# Mutating a minibinder against a fungal hydrophobin

The target was a hydrophobin from Sordariomycetes.

Target sequence: MRYSILILAPTIVLGQIFSSAGEPATGPLCCNRGVVDTSGTCKSLNLNAYACESIRSNSAKAVAGDPDSKSGCDNGVFELFPVGRDVKAFVPNSGDTIKLGPSSLGDAFTAFIGCAD

Starting minibinder: LSAEEKAQLFLKEIKEDLEVYLEEGPNISDILEHGRKKAKVFLDEEKVKIILKYIDEVEKSSNISKEIEKFIKVVEELQ

Predicted complex (target, then binder):
Amino acid sequence: MRYSILILAPTIVLGQIFSSAGEPATGPLCCNRGVVDTSGTCKSLNLNAYACESIRSNSAKAVAGDPDSKSGCDNGVFELFPVGRDVKAFVPNSGDTIKLGPSSLGDAFTAFIGCAD
Amino acid sequence: LSAEEKAQLFLKEIKEDLEVYLEEGPNISDILEHGRKKAKVFLDEEKVKIILKYIDEVEKSSNISKEIEKFIKVVEELQ
């Protein structure tokens, strides 16, 4: 009986599996509407803190067919990263520190903290 | 999801956005734009009117943080 022990540190919380939204990066990324940055990194740059992804290759700032969107990021009812931003910096070592979701489609991600206007 | 489940997801989402605003002060315009755009998708007509009313009150307020605190309480009442 060796099942006694494995305390792995996966991102499973209450039976929910969270997928990584990628490593911290800068540039045109899809982000959420705001997150708490307890490190103060973004505030020190006079920027706001957002949870961001880097997995999608999304350089567009506009969504086809949705004139109110600022990017191609808002593609659904509960899109977790719906706002395209020019990410100017990120909080060091923040990869996979923010949990978003699950969405109504069941998507759940861990994200990094990006700094943008 | 049922209509009620969709409503509860939206209300949870906007409440969390407003709470983050109070702690960090991110761009309130993105939060309010999201609320206006999505409320009509997820809420019945009566609740949409309430959400839009409080979005308007935030936009015209000289004390945004105080109005956000009121808005959070209203969202909690709708939940």
């Amino acid at each position: 009986m060796r099942y006694s022990i494995l305390i792995l540190a996966p991102t499973i919380v209450l039976g929910q599996i969270f997928s990584s939204a990628g490593e911290p990066a800068t540039g045109p990324l899809c982000c959420n509407r705001g997150v708490v940055d307890t490190s103060g990194t973004c505030k020190s740059l006079n920027l706001n803190a957002y949870a961001c992804e880097s997995i999608r290759s999304n350089s567009a700032k506009a969504v086809a067919g949705d004139p109110d969107s600022k990017s191609g990021c808002d593609n659904g009812v509960f899109e977790l990263f719906p706002v395209g931003r020019d990410v100017k910096a990120f909080v060091p070592n923040s990869g996979d520190t923010i949990k978003l979701g699950p969405s109504s489609l069941g998507d759940a991600f861990t994200a990094f903290i990006g700094c943008a206007d | 999801l049922s209509a009620e489940e969709k409503a509860q997801l939206f209300l949870k989402e906007i409440k969390e956005d407003l709470e983050v605003y109070l702690e960090e002060g991110p761009n309130i315009s993105d939060i309010l734009e999201h609320g206006r755009k999505k409320a009509k998708v997820f809420l019945d007509e009566e609740k949409v009117k309430i959400i839009l009313k409080y979005i308007d009150e935030v936009e015209k307020s000289s004390n945004i943080s105080k109005e956000i605190e009121k808005f959070i309480k209203v969202v909690e009442e709708l939940q």

Every structure and binding effect described here was computed, and none was measured.

## Round 1: E24W and I31Q

The starting design was the first reference. Its E24, in helix 1, rested against target V36 and hydrogen-bonded to the backbone of target D37, while its I31, in helix 2, grazed target R33.

E24W with I31Q was expected to reduce affinity sharply. No reliable binding arrangement emerged, and neither mutation could be blamed individually.

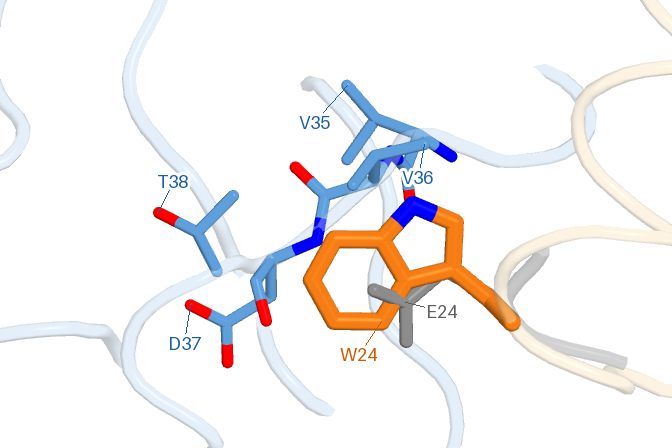
E24W overlaid on the reference pose near target V35, V36, D37 and T38, with the old side chain gray, the new one orange and target residues blue. Only one of the repeated predictions is pictured each time, with dashes for its possible hydrogen bonds; the discussion ignores those that don't recur across predictions.

## Round 2: I31H and K37R

I31H changed the same light contact with target R33, and K37R replaced a lysine salt-bridged to target D74. Predicted affinity fell steeply, and the binder's placement became uncertain. Arginine kept the positive charge, so its shape or the loss of a hydrophobic residue at position 31 may have mattered.

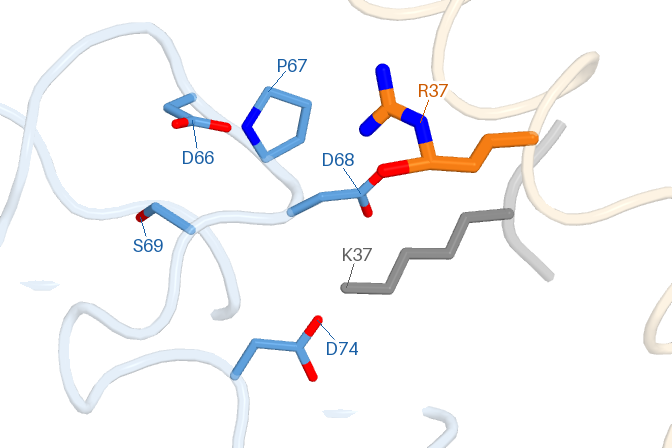
K37R near target D66, P67, D68, S69 and D74.

## Round 3: E24R and H34Q

E24R reversed the charge beside target V36 and D37, while H34Q removed a ring lying against target R33. The pair was expected to reduce affinity greatly and gave no dependable pose. One possible cause was that arginine's side chain cannot accept hydrogen bonds as glutamate's does.

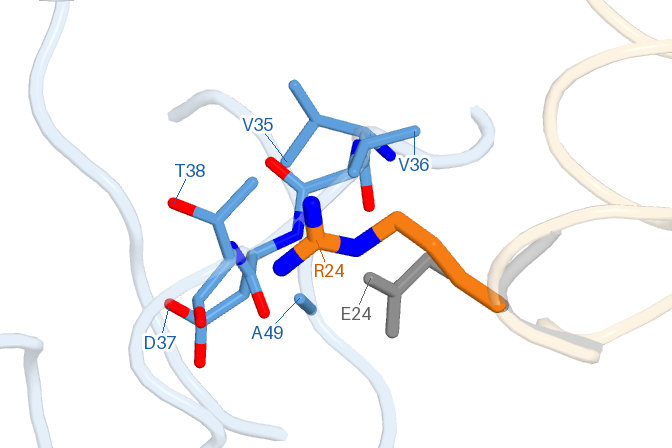
E24R overlaid on the reference pose near target V36, D37 and A49.

## Round 4: V20F

Binder V20, in helix 1, sat against the target loop of G34, V35 and V36. V20F brought a large predicted loss of affinity. The complex could not be modelled with confidence, but a phenyl ring was probably too bulky so close to the loop.

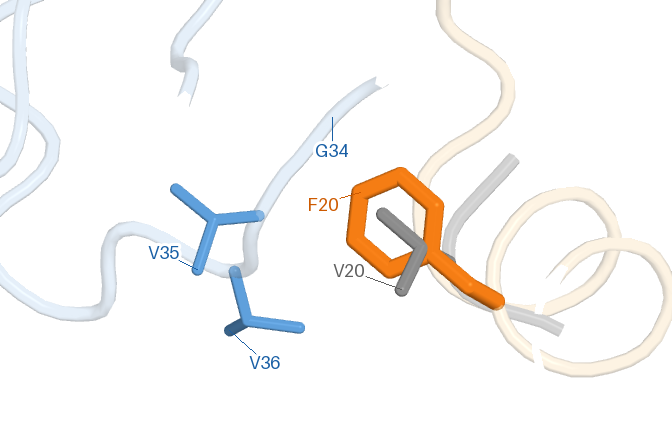
V20F beside target G34, V35 and V36.

## Round 5: F10L and E33N

Binder F10 only brushed target F78, and binder E33 had no lasting partner on the target. F10L with E33N was expected to leave affinity about unchanged, and neither was kept. The new leucine settled against target F78, but that closer contact brought no evident net benefit.

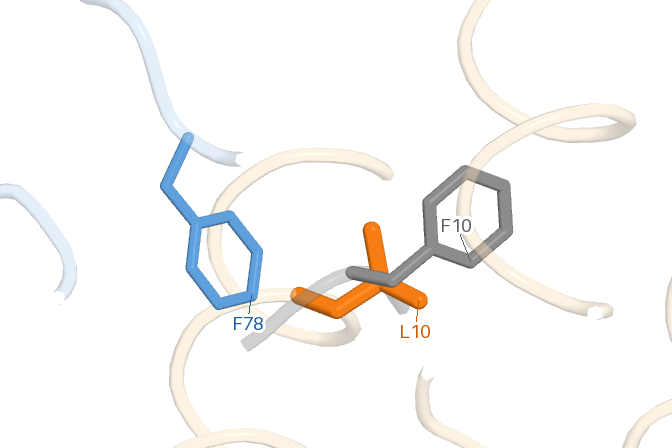
F10L beside target F78.

## Round 6: V20E

V20E put a charge in place of the valine facing target G34, V35 and V36. It was expected to reduce affinity severely, and no trustworthy pose was found. Burying a carboxylate against valines is costly. Together with V20F, this suggested a need for a compact, nonpolar side chain.

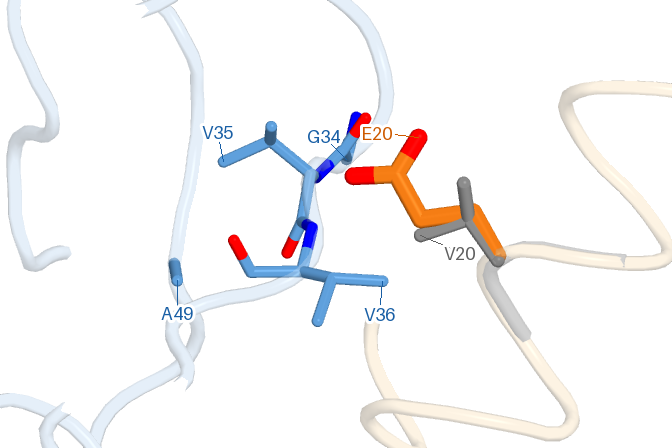
V20E overlaid on the reference pose near target G34, V35, V36 and A49.

## Round 7: E23I

Binder E23, near the end of helix 1, leaned on target V36. E23I was expected to enhance affinity, and the variant became the reference.

Isoleucine touched the same valine. The gain probably came from a better chemical match, since a branched hydrocarbon can cover a nonpolar surface without pulling a charge away from water.

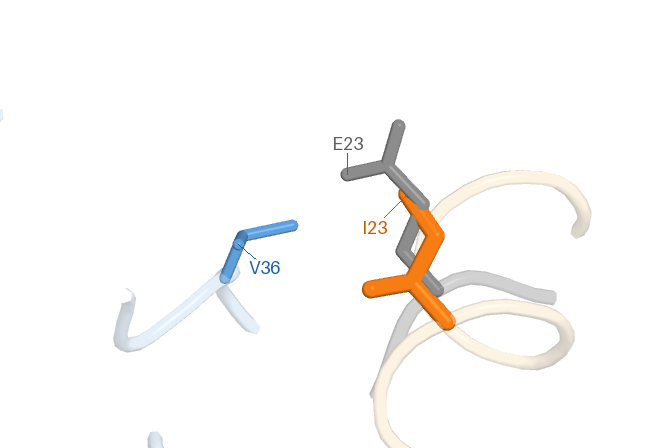
E23I beside target V36.

## Round 8: D30F and F42I

In helix 2, binder D30 formed a salt bridge with target R85, and binder F42 lay against target V77 and F78. D30F with F42I lowered predicted affinity drastically and left the binding mode unresolved. Losing the charge pair, the aromatic contact or both could have been responsible.

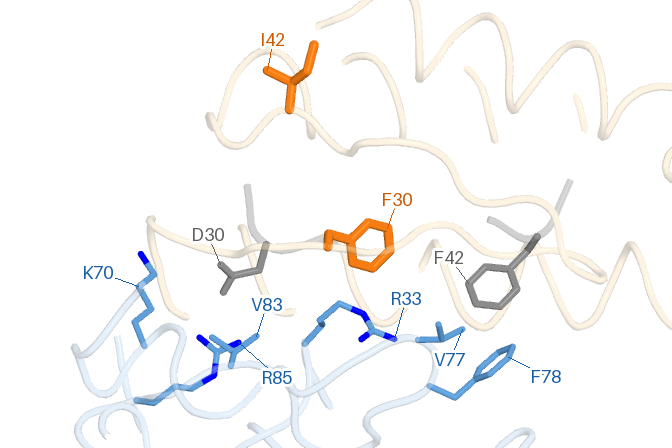
D30F and F42I overlaid on the reference pose near target R33, V77, F78 and R85.

## Round 9: N27P and H34F

Binder N27, in the loop between helices 1 and 2, skimmed target N48 and Y50. Binder H34 lay against target R33 and hydrogen-bonded to it. N27P with H34F was expected to enhance affinity, so both joined E23I in the reference.

The proline rested on target Y50, and the phenylalanine stayed against target R33 without the hydrogen bond. Binder D30 also gained contact with that arginine. Proline may have stiffened the loop, and a phenyl ring can pair well with arginine's flat, charged end, but the two effects were not separated.

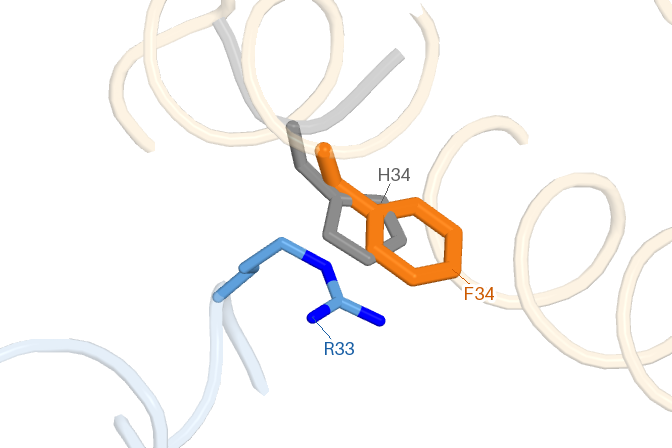
H34F beside target R33.

## Round 10: P27Y and D30R

P27Y replaced the proline on target Y50, and D30R replaced the aspartate that touched target R33 and paired with target R85. A large reduction in affinity was expected, with no convincing pose. A positive charge facing two arginines was plausibly repelled, and the loop may also have lost rigidity.

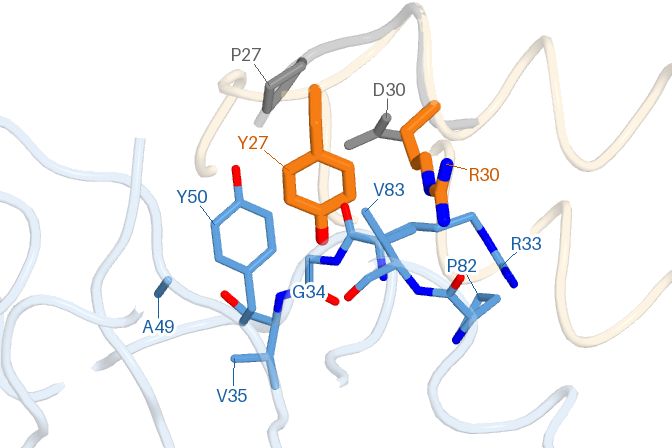
P27Y and D30R overlaid on the reference pose near target R33, Y50, P82 and V83.

## Round 11: E24Y and P26Y

Binder E24 engaged target V36 and D37, while P26, in the binder's loop, sat on target G34. E24Y with P26Y was expected to reduce affinity strongly. The binder could not be placed reliably, perhaps because two large rings crowded a close-fitting region.

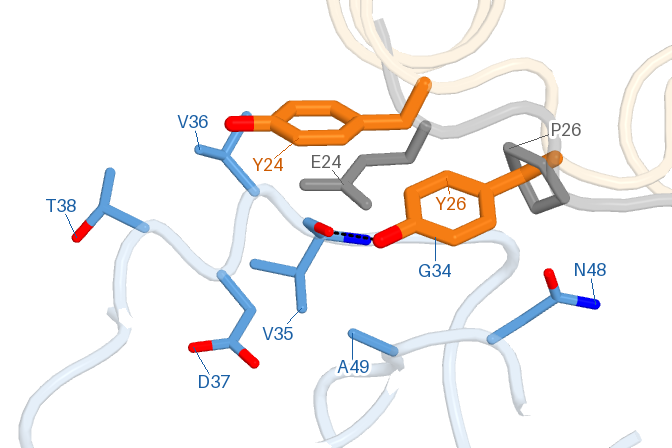
E24Y and P26Y near target G34, V36, D37 and N48.

## Round 12: E24R and P26W

E24R and P26W altered the same contacts, with target V36 and D37 and with target G34, respectively. Predicted affinity again dropped far below the reference, and no clear pose emerged. Charge reversal and added bulk were both plausible causes.

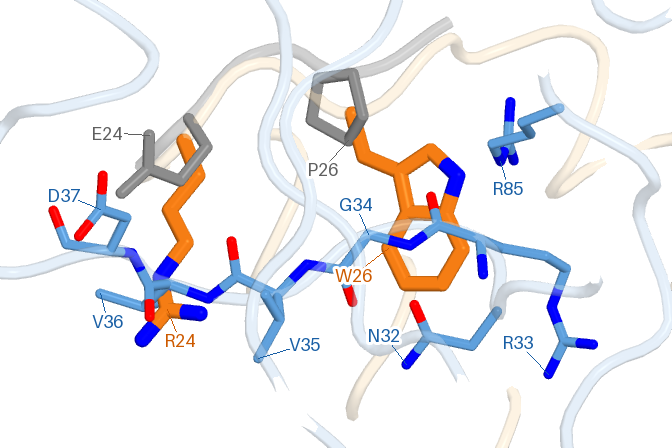
E24R and P26W overlaid on the reference pose near target R33, G34, V36 and D37.

## Round 13: E24H

E24H changed only the glutamate that met target V36 and the D37 backbone. It was expected to reduce affinity sharply.

Histidine lost both contacts and only just reached target N48, which binder P26 now also touched. This single mutation showed that position 24 mattered in its own right, probably because the carboxylate anchored the binder to the target's backbone.

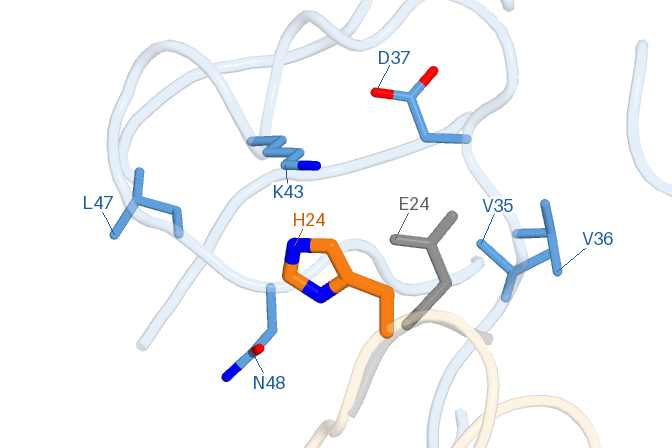
E24H near target V36, D37, K43 and N48.

## Round 14: L9K and F42Y

In the current reference, binder L9 and F42 both contacted target S104. L9K with F42Y was expected to reduce affinity, though less severely than the earlier losses.

Lysine lay along target F78 and hydrogen-bonded to the target P102 backbone, tyrosine met target V77 and F78, and binder D30 gained a salt bridge to target K70. These contacts did not explain the loss, although partly burying polar groups may have carried a cost.

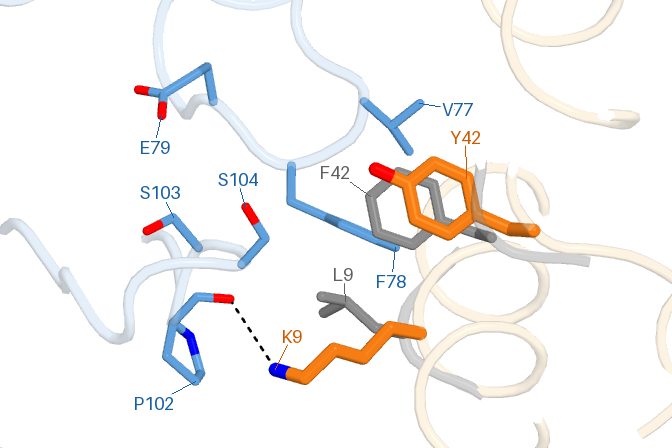
L9K and F42Y near target V77, F78, P102 and S104.

## Round 15: L9I and F34M

L9I reshaped the side chain against target S104, and F34M replaced the ring on target R33. Together they were expected to enhance affinity, and both entered the reference.

Isoleucine made only glancing contact with target P102, S103 and S104, while methionine spanned target R33 and P82. Binder K6 now met target S104, and binder K37 touched target V77 and hydrogen-bonded to the target N75 backbone. Flexible methionine may have fitted the surface better, though either mutation could have driven the gain.

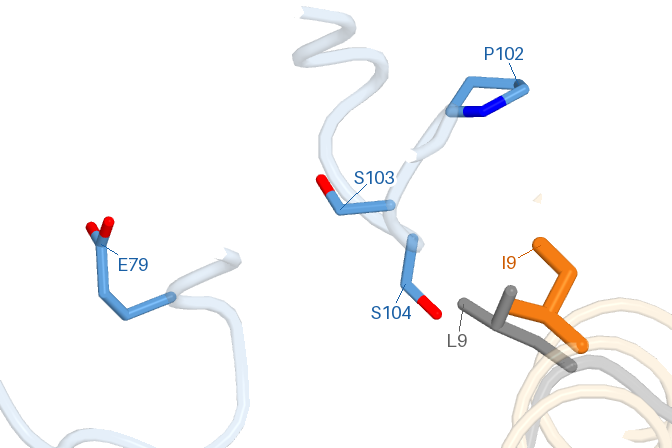
L9I near target E79, P102, S103 and S104.

## Round 16: E13Q

Binder E13, in helix 1, formed a salt bridge with target R33. E13Q caused a large predicted drop in affinity.

Glutamine scarcely reached the arginine, and binder K6 lost contact with target S104. Because glutamine is nearly the same size as glutamate, the missing charge was the likeliest cause.

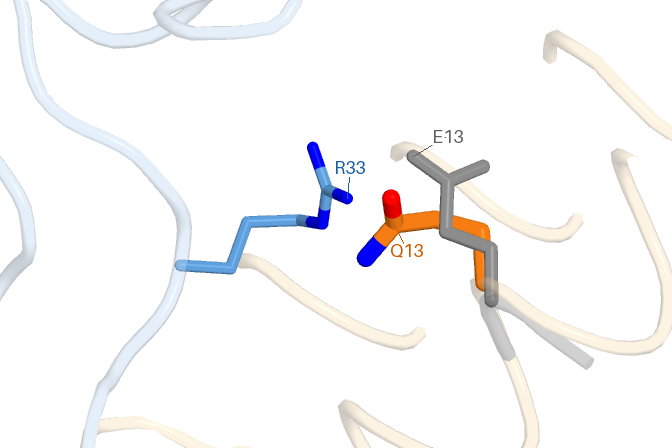
E13Q beside target R33.

## Round 17: E13D and K37T

E13D shortened the acid paired with target R33, and K37T replaced the lysine reaching target N75 and V77. The combination was expected to reduce affinity greatly.

Neither new residue held a steady contact. Binder K6 also let go of target S104, and binder M34 of target P82. Aspartate seemed too short to keep the salt bridge, although K37T may have contributed to the loss.

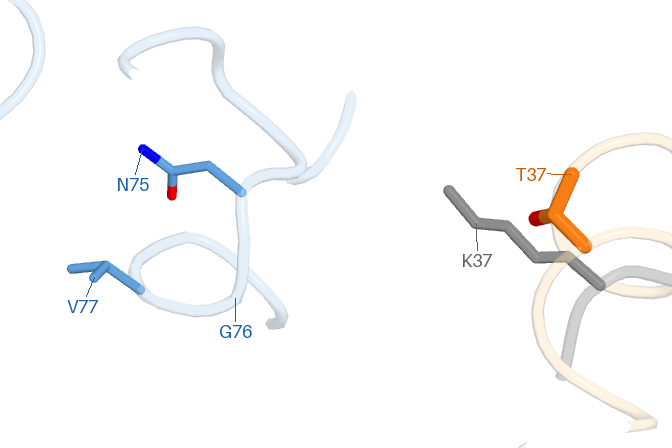
K37T near target N75, G76 and V77.

## Round 18: E24W

E24W, this time alone, replaced the glutamate contacting target V36 and D37. A steep reduction in affinity was expected, and the pose was undetermined. As with histidine, the likely problem was that a ring could not reproduce glutamate's hold on the backbone.

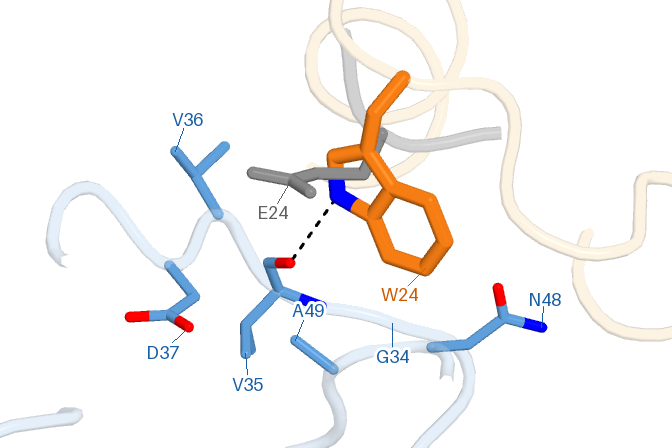
E24W near target V36, D37, N48 and A49.

## Round 19: G25H and P26Y

In the binder's loop, G25 lightly touched target N48 and P26 rested on target G34. G25H with P26Y was expected to reduce affinity heavily.

Histidine found no stable partner, but tyrosine contacted target G34, N48 and A49 and hydrogen-bonded to the backbone of target V35 and A49. Binder E24 gained a salt bridge to target K43, and binder F42 reached target S104. Meanwhile, binder P27 left target Y50, binder K6 left target S104, and binder K37 lost its bond to target N75. Replacing glycine and proline may have distorted the loop and shifted the binder at a cost the new contacts could not repay.

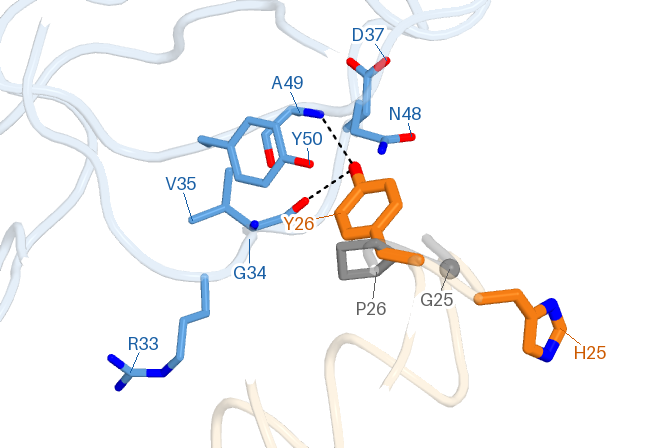
G25H and P26Y near target G34, V35, N48, A49 and Y50.

## The best design

The round 15 variant ranked highest, carrying L9I, E23I, N27P and H34M (by way of phenylalanine). Together these mutations were expected to enhance affinity greatly over the start, and the interface was predicted with confidence.

Final sequence: LSAEEKAQIFLKEIKEDLEVYLIEGPPISDILEMGRKKAKVFLDEEKVKIILKYIDEVEKSSNISKEIEKFIKVVEELQ

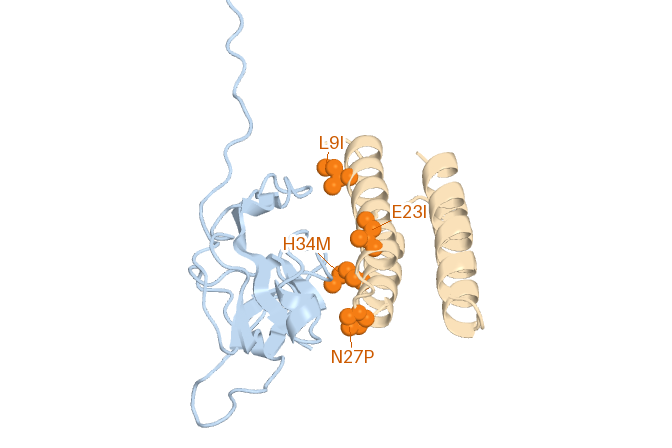
The final complex, with the target pale blue, the binder pale orange and side chains that differ from the start as orange spheres.

## What this target wants from a binder

The predictions favored surrounding target R33 with acidic and nonpolar side chains. Binder E13 and D17 formed salt bridges to it, and binder D30 touched it while pairing with target R85. Position 13 appeared to need glutamate's charge and probably its length. Position 34 held phenylalanine or methionine in improved variants, each time alongside a second mutation.

Along the target loop from G34 to D37, the predictions favored a binder with compact valine at 20, hydrophobic isoleucine at 23 and glutamate at 24 for the backbone hydrogen bond. The preferred binder loop had G25 followed by two prolines, which met target G34 and Y50. Farther along, binder K37, K38, V41 and F42 covered target V77, with the lysines bonding to the target's backbone and the phenylalanine reaching target F78.

The clearest things to avoid in the binder were bulk or negative charge at 20, neutralizing E13 and replacing E24. Large aromatics in the loop and substitutions at 30, 31, 37 or 42 were also disfavored, though only tested in pairs. Extra contacts alone did not reliably enhance predicted affinity.